# Swapping residues in a nanobody against a Runella DUF3828 protein

The nanobody covers a surface of loops and helices, with a small stretch of strand, on a DUF3828 domain-containing protein from Runella. This patch mixes aromatic and aliphatic side chains with polar and charged ones. The structures and binding effects described here are computed estimates, presumably reasonable but not measured.

Target sequence: MKSILFFLIFFMGISLHSLNAQTPSAGQVANDFYKWYLTKGVNLGWRQVVKRSDLTPGFQKRLTVFFQKMEKDNEGGYDPILQAQDFEEKFSLKPVLKTPTKATFDFWMFGQKVALVTLVNNNNKWLIDAIQGLE

Starting nanobody: QVQLVESGGGMVQPGGSLRLSCAASGFTLRYHSMSWVRRAPGKGPEWVSSIMAGLGITLYADSVKGRFTISRDNAKNTLYLQMNSLKPEDTALYYCAKLARFSPGEYDDWGQGTQVTVSS

Structure prediction before any mutation:
Amino acid sequence: MKSILFFLIFFMGISLHSLNAQTPSAGQVANDFYKWYLTKGVNLGWRQVVKRSDLTPGFQKRLTVFFQKMEKDNEGGYDPILQAQDFEEKFSLKPVLKTPTKATFDFWMFGQKVALVTLVNNNNKWLIDAIQGLE
Amino acid sequence: QVQLVESGGGMVQPGGSLRLSCAASGFTLRYHSMSWVRRAPGKGPEWVSSIMAGLGITLYADSVKGRFTISRDNAKNTLYLQMNSLKPEDTALYYCAKLARFSPGEYDDWGQGTQVTVSS
Repeated sequence: MKSILFFLIFFMGISLHSLNAQTPSAGQVANDFYKWYLTKGVNLGWRQVVKRSDLTPGFQKRLTVFFQKMEKDNEGGYDPILQAQDFEEKFSLKPVLKTPTKATFDFWMFGQKVALVTLVNNNNKWLIDAIQGLE
Repeated sequence: QVQLVESGGGMVQPGGSLRLSCAASGFTLRYHSMSWVRRAPGKGPEWVSSIMAGLGITLYADSVKGRFTISRDNAKNTLYLQMNSLKPEDTALYYCAKLARFSPGEYDDWGQGTQVTVSS
């Protein structure tokens, strides 16, 4: 049997390493993002929102390009996060697909499905990679 | 029942300023994208400015950019258009309008308008 000191070091090492093992689920990441967005993020301007750490770098870039084009074109359109021109604070996320590396949810607002939300697992961390309107 | 009531129009000399207000009732303004649209004598409607729901995005027609500022006071449920450096070509009936939820470029509701006249 290994010494009690060696067991404590191993247990402390697992405890420090496992802080990342308590990372939020895909559903928790998506829910927390939309809760924040609908109450606070909508007031911050897009430049702050696209810097969120719960978005993939690829999605941050796609959003940035979209908002820059929206400003350039001087035309009304959807907020790509809302996929609508209005919102409410009440929402739900309904799971559609779940694999070890990818999760999708239906985003519901106004009592109807509004968007499909895609998350990917990158280095044991769920990040939002796409928000797509329905056709 | 949705209502939009514009005010603050009037006569002003070129180079002057006016601030238009749009009092909204029957809905919560901060949840909705809103526009100012104007109609000059003998012309069709011309989009002026929008404030989009979410992200604090404001948009302006090229003819007013740098001179007009759209804003809202969510506590007062009121939309504003600050108009500076006014020109005779800004003479029009100014409406505020509520954008449709899922149809970009379409409006659900309009106000009655407030007249702006820029002349010496």

Numbering runs sequentially along each chain and follows no antibody scheme. Each variant makes one swap in the template, meaning the best nanobody so far, and is compared with it.

## 1. L to Q at position 99

Q: Does this swap give the target a stronger predicted partner than the template?

A: No, a weaker one. Binder L99, in CDR3, only grazes target Q85, and the variant cannot be placed reliably on the target. So slight a contact does not explain the loss.

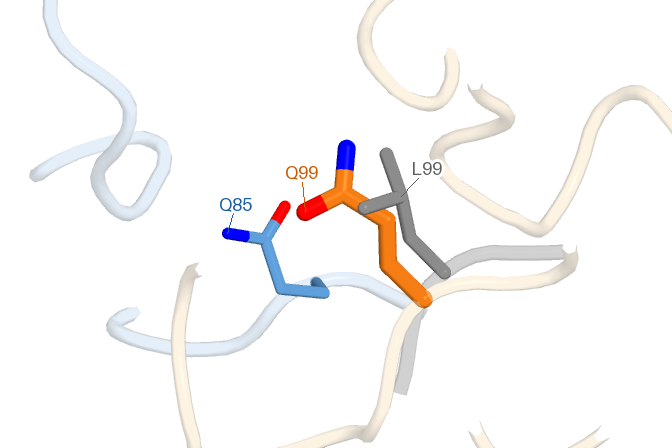
L to Q at position 99, with the old side chain in gray, the new one in orange and target Q85 in blue. Dashes in these pictures mark polar contacts in a single prediction; some don't hold up in repeat predictions, and the text doesn't count them.

## 2. R to I at position 101

Q: Is the interaction likely to be reinforced by this CDR3 swap?

A: No, it is predicted to be undermined. Binder R101 forms a salt bridge with target D86, lies against D86 and F110, and shares a backbone hydrogen bond with Q85. The variant's pose is uncertain, but isoleucine has no charge to offer that salt bridge.

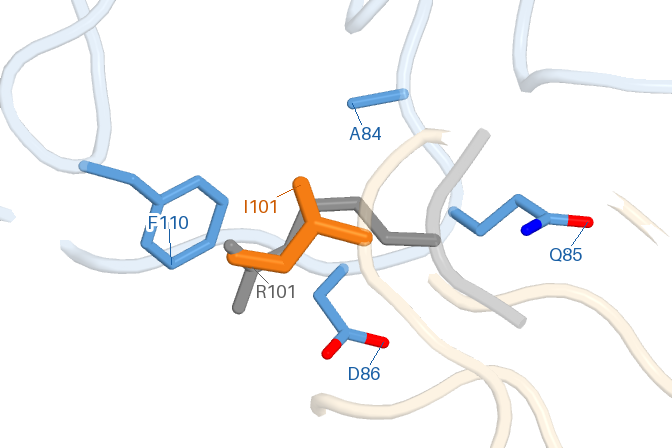
R to I at position 101, with target A84, Q85, D86 and F110.

## 3. G to P at position 105

Q: Does proline here hurt or help modelled binding?

A: It hurts. Binder G105, in CDR3, just brushes target Q85, and no dependable complex emerges with proline. Its ring may restrict the loop's backbone unfavorably.

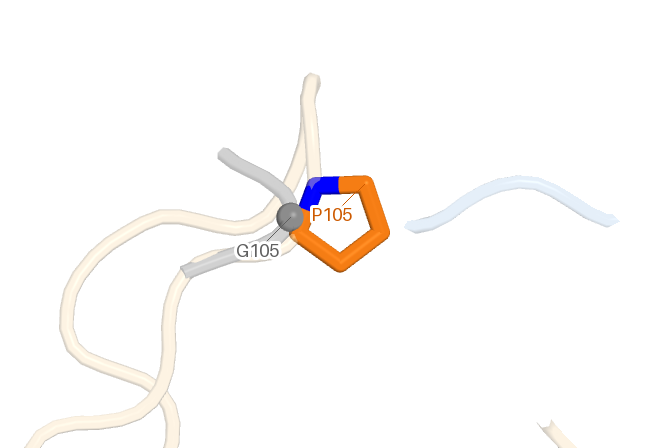
G to P at position 105, laid onto the template's pose, with no target residue close enough to draw.

## 4. L to Q at position 55

Q: What does this CDR2 swap do to predicted affinity?

A: It reduces it. Binder L55 nestles among target Y37, W46, V49, F67 and D79, while its backbone hydrogen-bonds to that of V42. The new contacts are unresolved, but a polar amide probably suits this largely hydrophobic pocket poorly.

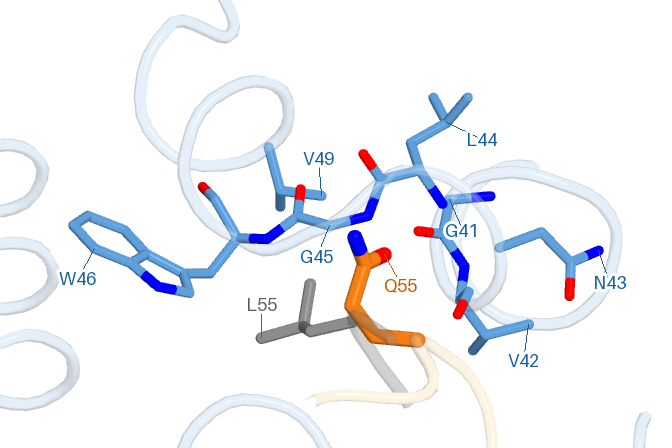
L to Q at position 55, laid onto the template's pose, with target residues including V42, W46 and V49.

## 5. G to P at position 56

Q: Is the target expected to find a stronger partner in this variant?

A: No, a weaker one. Binder G56, in CDR2, makes a backbone-to-backbone hydrogen bond with target V42. The variant has no trustworthy placement. Proline lacks an amide hydrogen and limits backbone angles, either of which could disturb this contact.

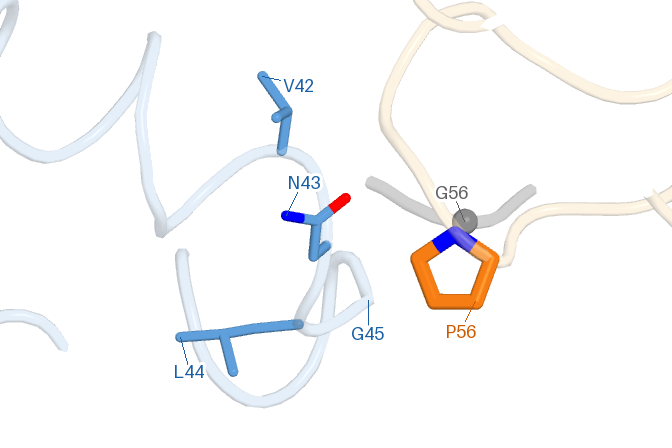
G to P at position 56, laid onto the template's pose, with target V42, N43, L44 and G45.

## 6. P to R at position 104

Q: Is arginine here likely to reinforce the interaction?

A: No, it is expected to undermine it. Binder P104, in CDR3, rests against target Y78. Where arginine would lie is unclear, but a long, charged side chain may fit badly in place of a compact, nonpolar one.

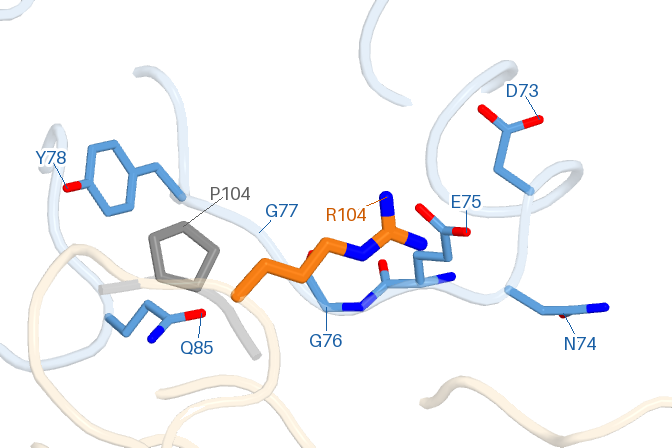
P to R at position 104, laid onto the template's pose, with target D73 through Y78 and Q85.

## 7. R to W at position 101

Q: Does tryptophan here hurt or help predicted binding?

A: It hurts. The variant finds no convincing pose. Tryptophan could in principle cover target F110 as arginine does, but it cannot replace the salt bridge with target D86, which suggests that bulk alone is insufficient.

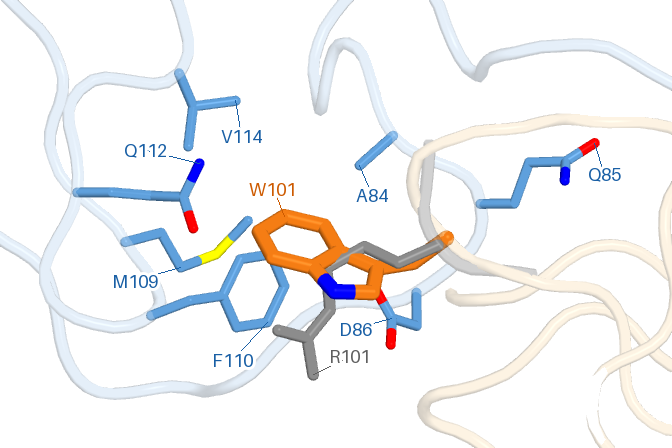
R to W at position 101, laid onto the template's pose, with target residues including Q85, D86 and F110.

## 8. A to N at position 100

Q: What does this CDR3 swap do to computed affinity?

A: It leaves it about the same. Binder A100 hydrogen-bonds to target Q85 through its backbone, and N100 does likewise, so the new side chain appears to add little. The template keeps alanine.

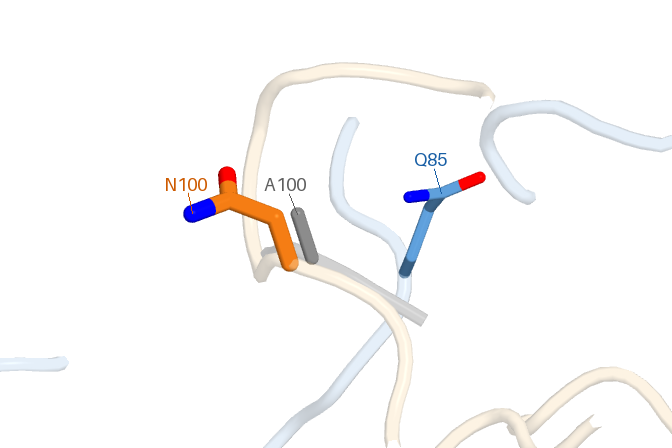
A to N at position 100, with target Q85.

## 9. A to Y at position 100

Q: Does tyrosine at the same position make a stronger predicted partner?

A: No, a weaker one. Alanine's backbone bond to target Q85 needs no particular side chain, yet this variant cannot be positioned with confidence. The large ring may crowd the loop where the smaller asparagine fits.

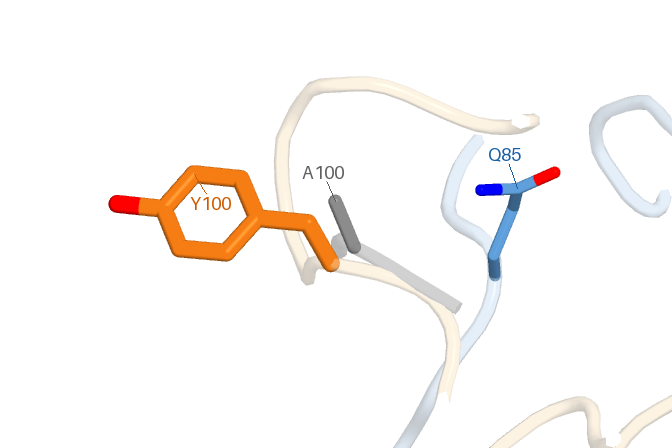
A to Y at position 100, laid onto the template's pose, with target Q85.

## 10. F to G at position 102

Q: Is the modelled interaction reinforced by this CDR3 swap?

A: No, it is undermined. Binder F102 sits against target A84, F110 and Q112, and its backbone hydrogen-bonds to Y78. The variant's arrangement is uncertain, but glycine presumably gives up the ring's packing and loosens the loop.

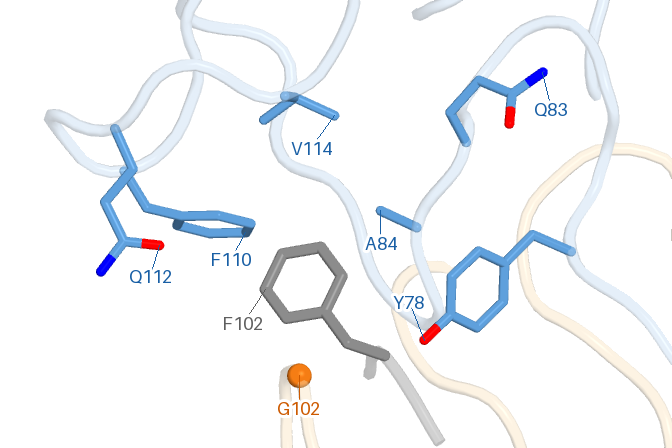
F to G at position 102, with target residues including Y78, A84, F110 and Q112.

## 11. R to L at position 101

Q: Is leucine here expected to hurt or help binding?

A: To hurt it, and no reliable pose emerges. Like isoleucine and tryptophan, leucine offers hydrophobic surface without a positive charge. Together, these variants suggest that arginine's pairing with target D86 matters.

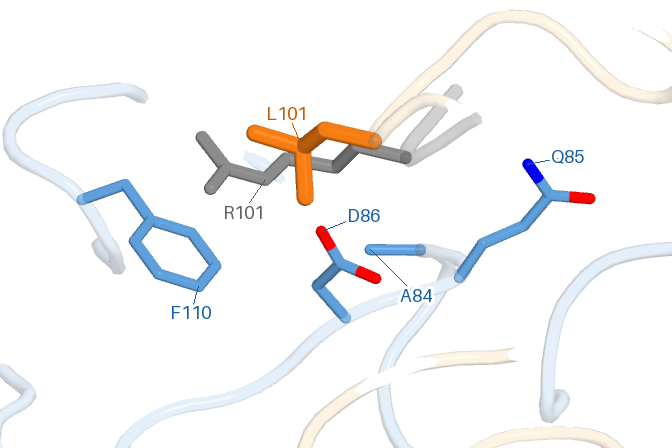
R to L at position 101, with target A84, Q85, D86 and F110.

## 12. F to A at position 102

Q: What does alanine here do to predicted affinity?

A: It reduces it, leaving the variant's contacts in doubt. Alanine is less flexible than glycine but also falls short, so the likelier shared cause is losing the ring against target A84, F110 and Q112.

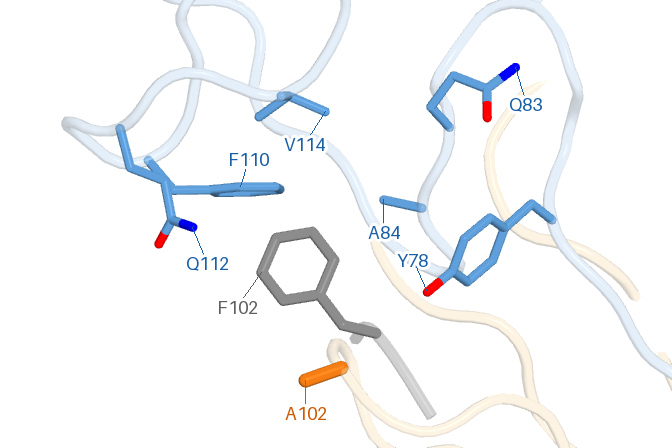
F to A at position 102, laid onto the template's pose, with target residues including A84, F110 and Q112.

## 13. M to S at position 52

Q: Does this CDR2 swap give the target a stronger partner in the prediction?

A: No, a weaker one. Binder M52 lies along target G76, G77 and Q85. The serine variant has no settled placement, and its short, polar side chain probably cannot fill the same space.

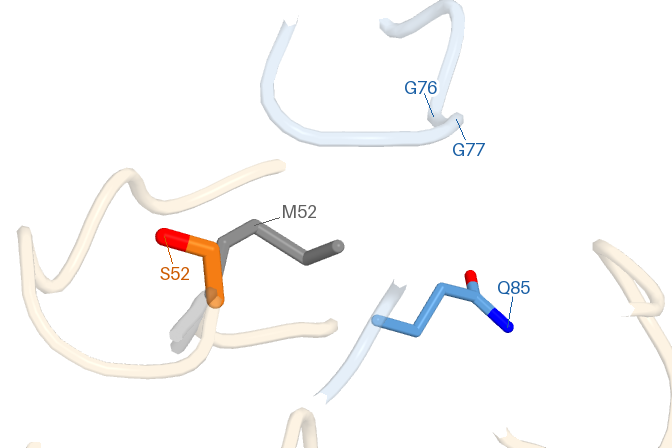
M to S at position 52, with target G76, G77 and Q85.

## 14. G to E at position 105

Q: Is glutamate here likely to reinforce the interaction?

A: Yes, it is predicted to reinforce it greatly, and this variant becomes the template. Binder G105 only skims target Q85, and E105 has no steady target contact.

The contacts shift elsewhere. Target Q85 gains hydrogen bonds from binder S33 and the backbone of S103, plus packing from L99. It loses binder M52's packing and A100's backbone bond, and binder F102 loses its backbone bond to target Y78. Glutamate may act indirectly, favoring a CDR3 shape that glycine holds only loosely and proline cannot adopt.

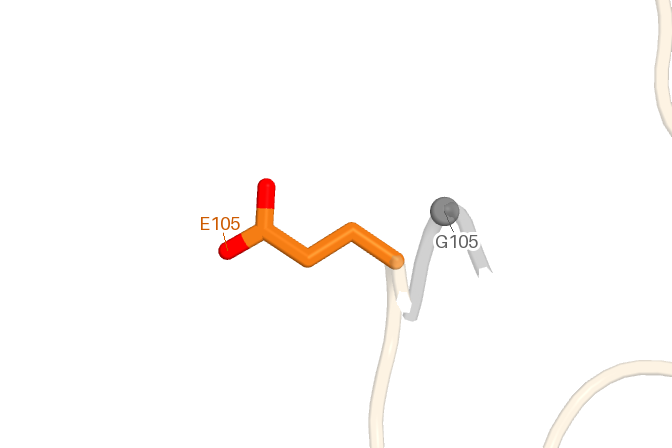
G to E at position 105, with no target residue close enough to draw.

## 15. A to N at position 100, alongside E105

Q: Does this swap hurt or help the new template's predicted binding?

A: It hurts, so alanine stays. Binder A100 now hardly reaches target Q85, whereas N100 restores the backbone hydrogen bond. Binder M52 also regains its packing on Q85, and binder Y31 gains packing and a hydrogen bond with target E89.

However, binder S33 loses a hydrogen bond and L99 its packing, both with target Q85, and binder L55 loses its backbone bond to target V42. A swap that is neutral in the starting design may here partly undo the arrangement that E105 favors.

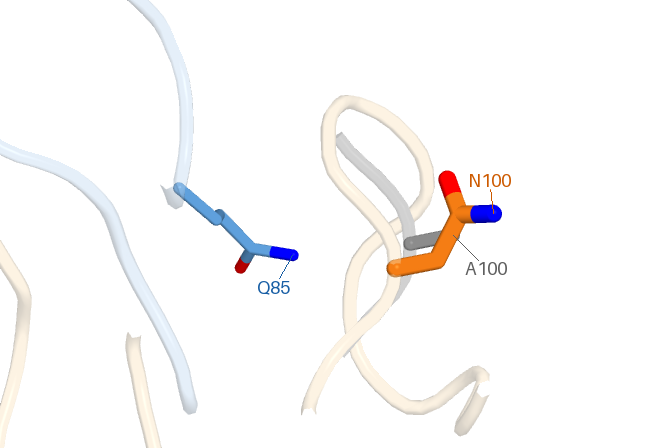
A to N at position 100, with target Q85.

## 16. P to V at position 104

Q: What does valine here do to expected affinity?

A: It leaves it roughly unchanged, and the template keeps proline. Binder P104 now rests on target G77, while V104 reaches both G77 and Y78. The backbones of binder F102 and S103 also gain hydrogen bonds to target Y78, without evident benefit. Unlike arginine in the earlier template, valine may be tolerated because it is compact and nonpolar.

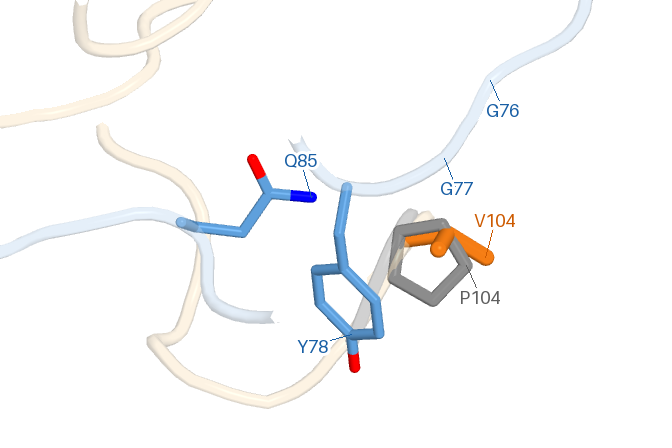
P to V at position 104, with target G76, G77, Y78 and Q85.

## 17. G to A at position 54

Q: Does this CDR2 swap give the target a stronger predicted partner?

A: Yes, a far stronger one, and it becomes the template. Binder G54 makes only glancing contact with target V42 and D79, whereas A54 packs against V42. Binder M52 gains packing on target M70 and D79, and binder R30 on target F87. The added methyl group plausibly fills a small gap and steadies the loop.

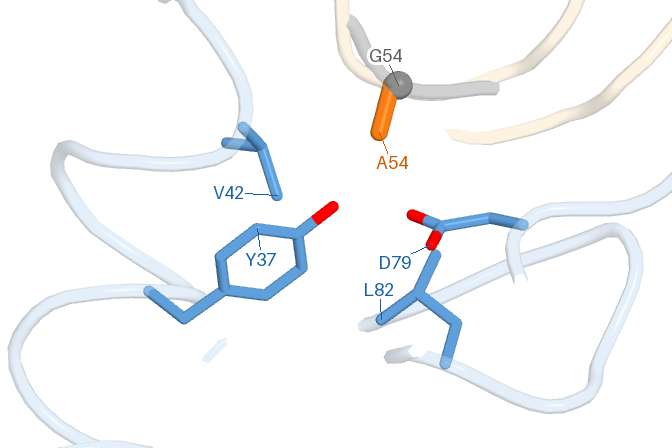
G to A at position 54, with target Y37, V42, D79 and L82.

## What this target wants from a binder

The best design carries G to E at position 105 and G to A at position 54, and is predicted to bind far better than the start.

Final nanobody: QVQLVESGGGMVQPGGSLRLSCAASGFTLRYHSMSWVRRAPGKGPEWVSSIMAALGITLYADSVKGRFTISRDNAKNTLYLQMNSLKPEDTALYYCAKLARFSPEEYDDWGQGTQVTVSS

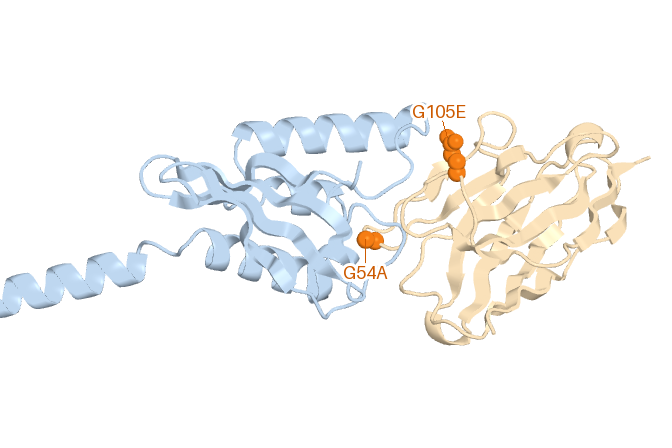
The final complex, with the target in pale blue, the binder in pale orange and the changed side chains, A54 and E105, as orange spheres.

In this confidently modelled complex, the backbones of binder Y31, S33 and R101 hydrogen-bond to the target loop carrying Q85 and F87. Swaps in CDR1 remain untested.

In the binder's CDR2, the predictions favor nonpolar side chains: methionine at 52, alanine at 54 against target V42, and leucine at 55 among target Y37, W46 and F67. In CDR3, they favor arginine at 101 to pair with target D86, and an aromatic ring at 102 against target A84, Q112 and V114. They also favor leucine at 99, alanine at 100, compact proline or valine at 104, and glutamate at 105, probably for loop shape.

The predictions argue against polar replacements at binder positions 52, 55 and 99, proline at 56 or 105, larger side chains at 100, hydrophobic replacements at 101, removing the ring at 102, and arginine at 104.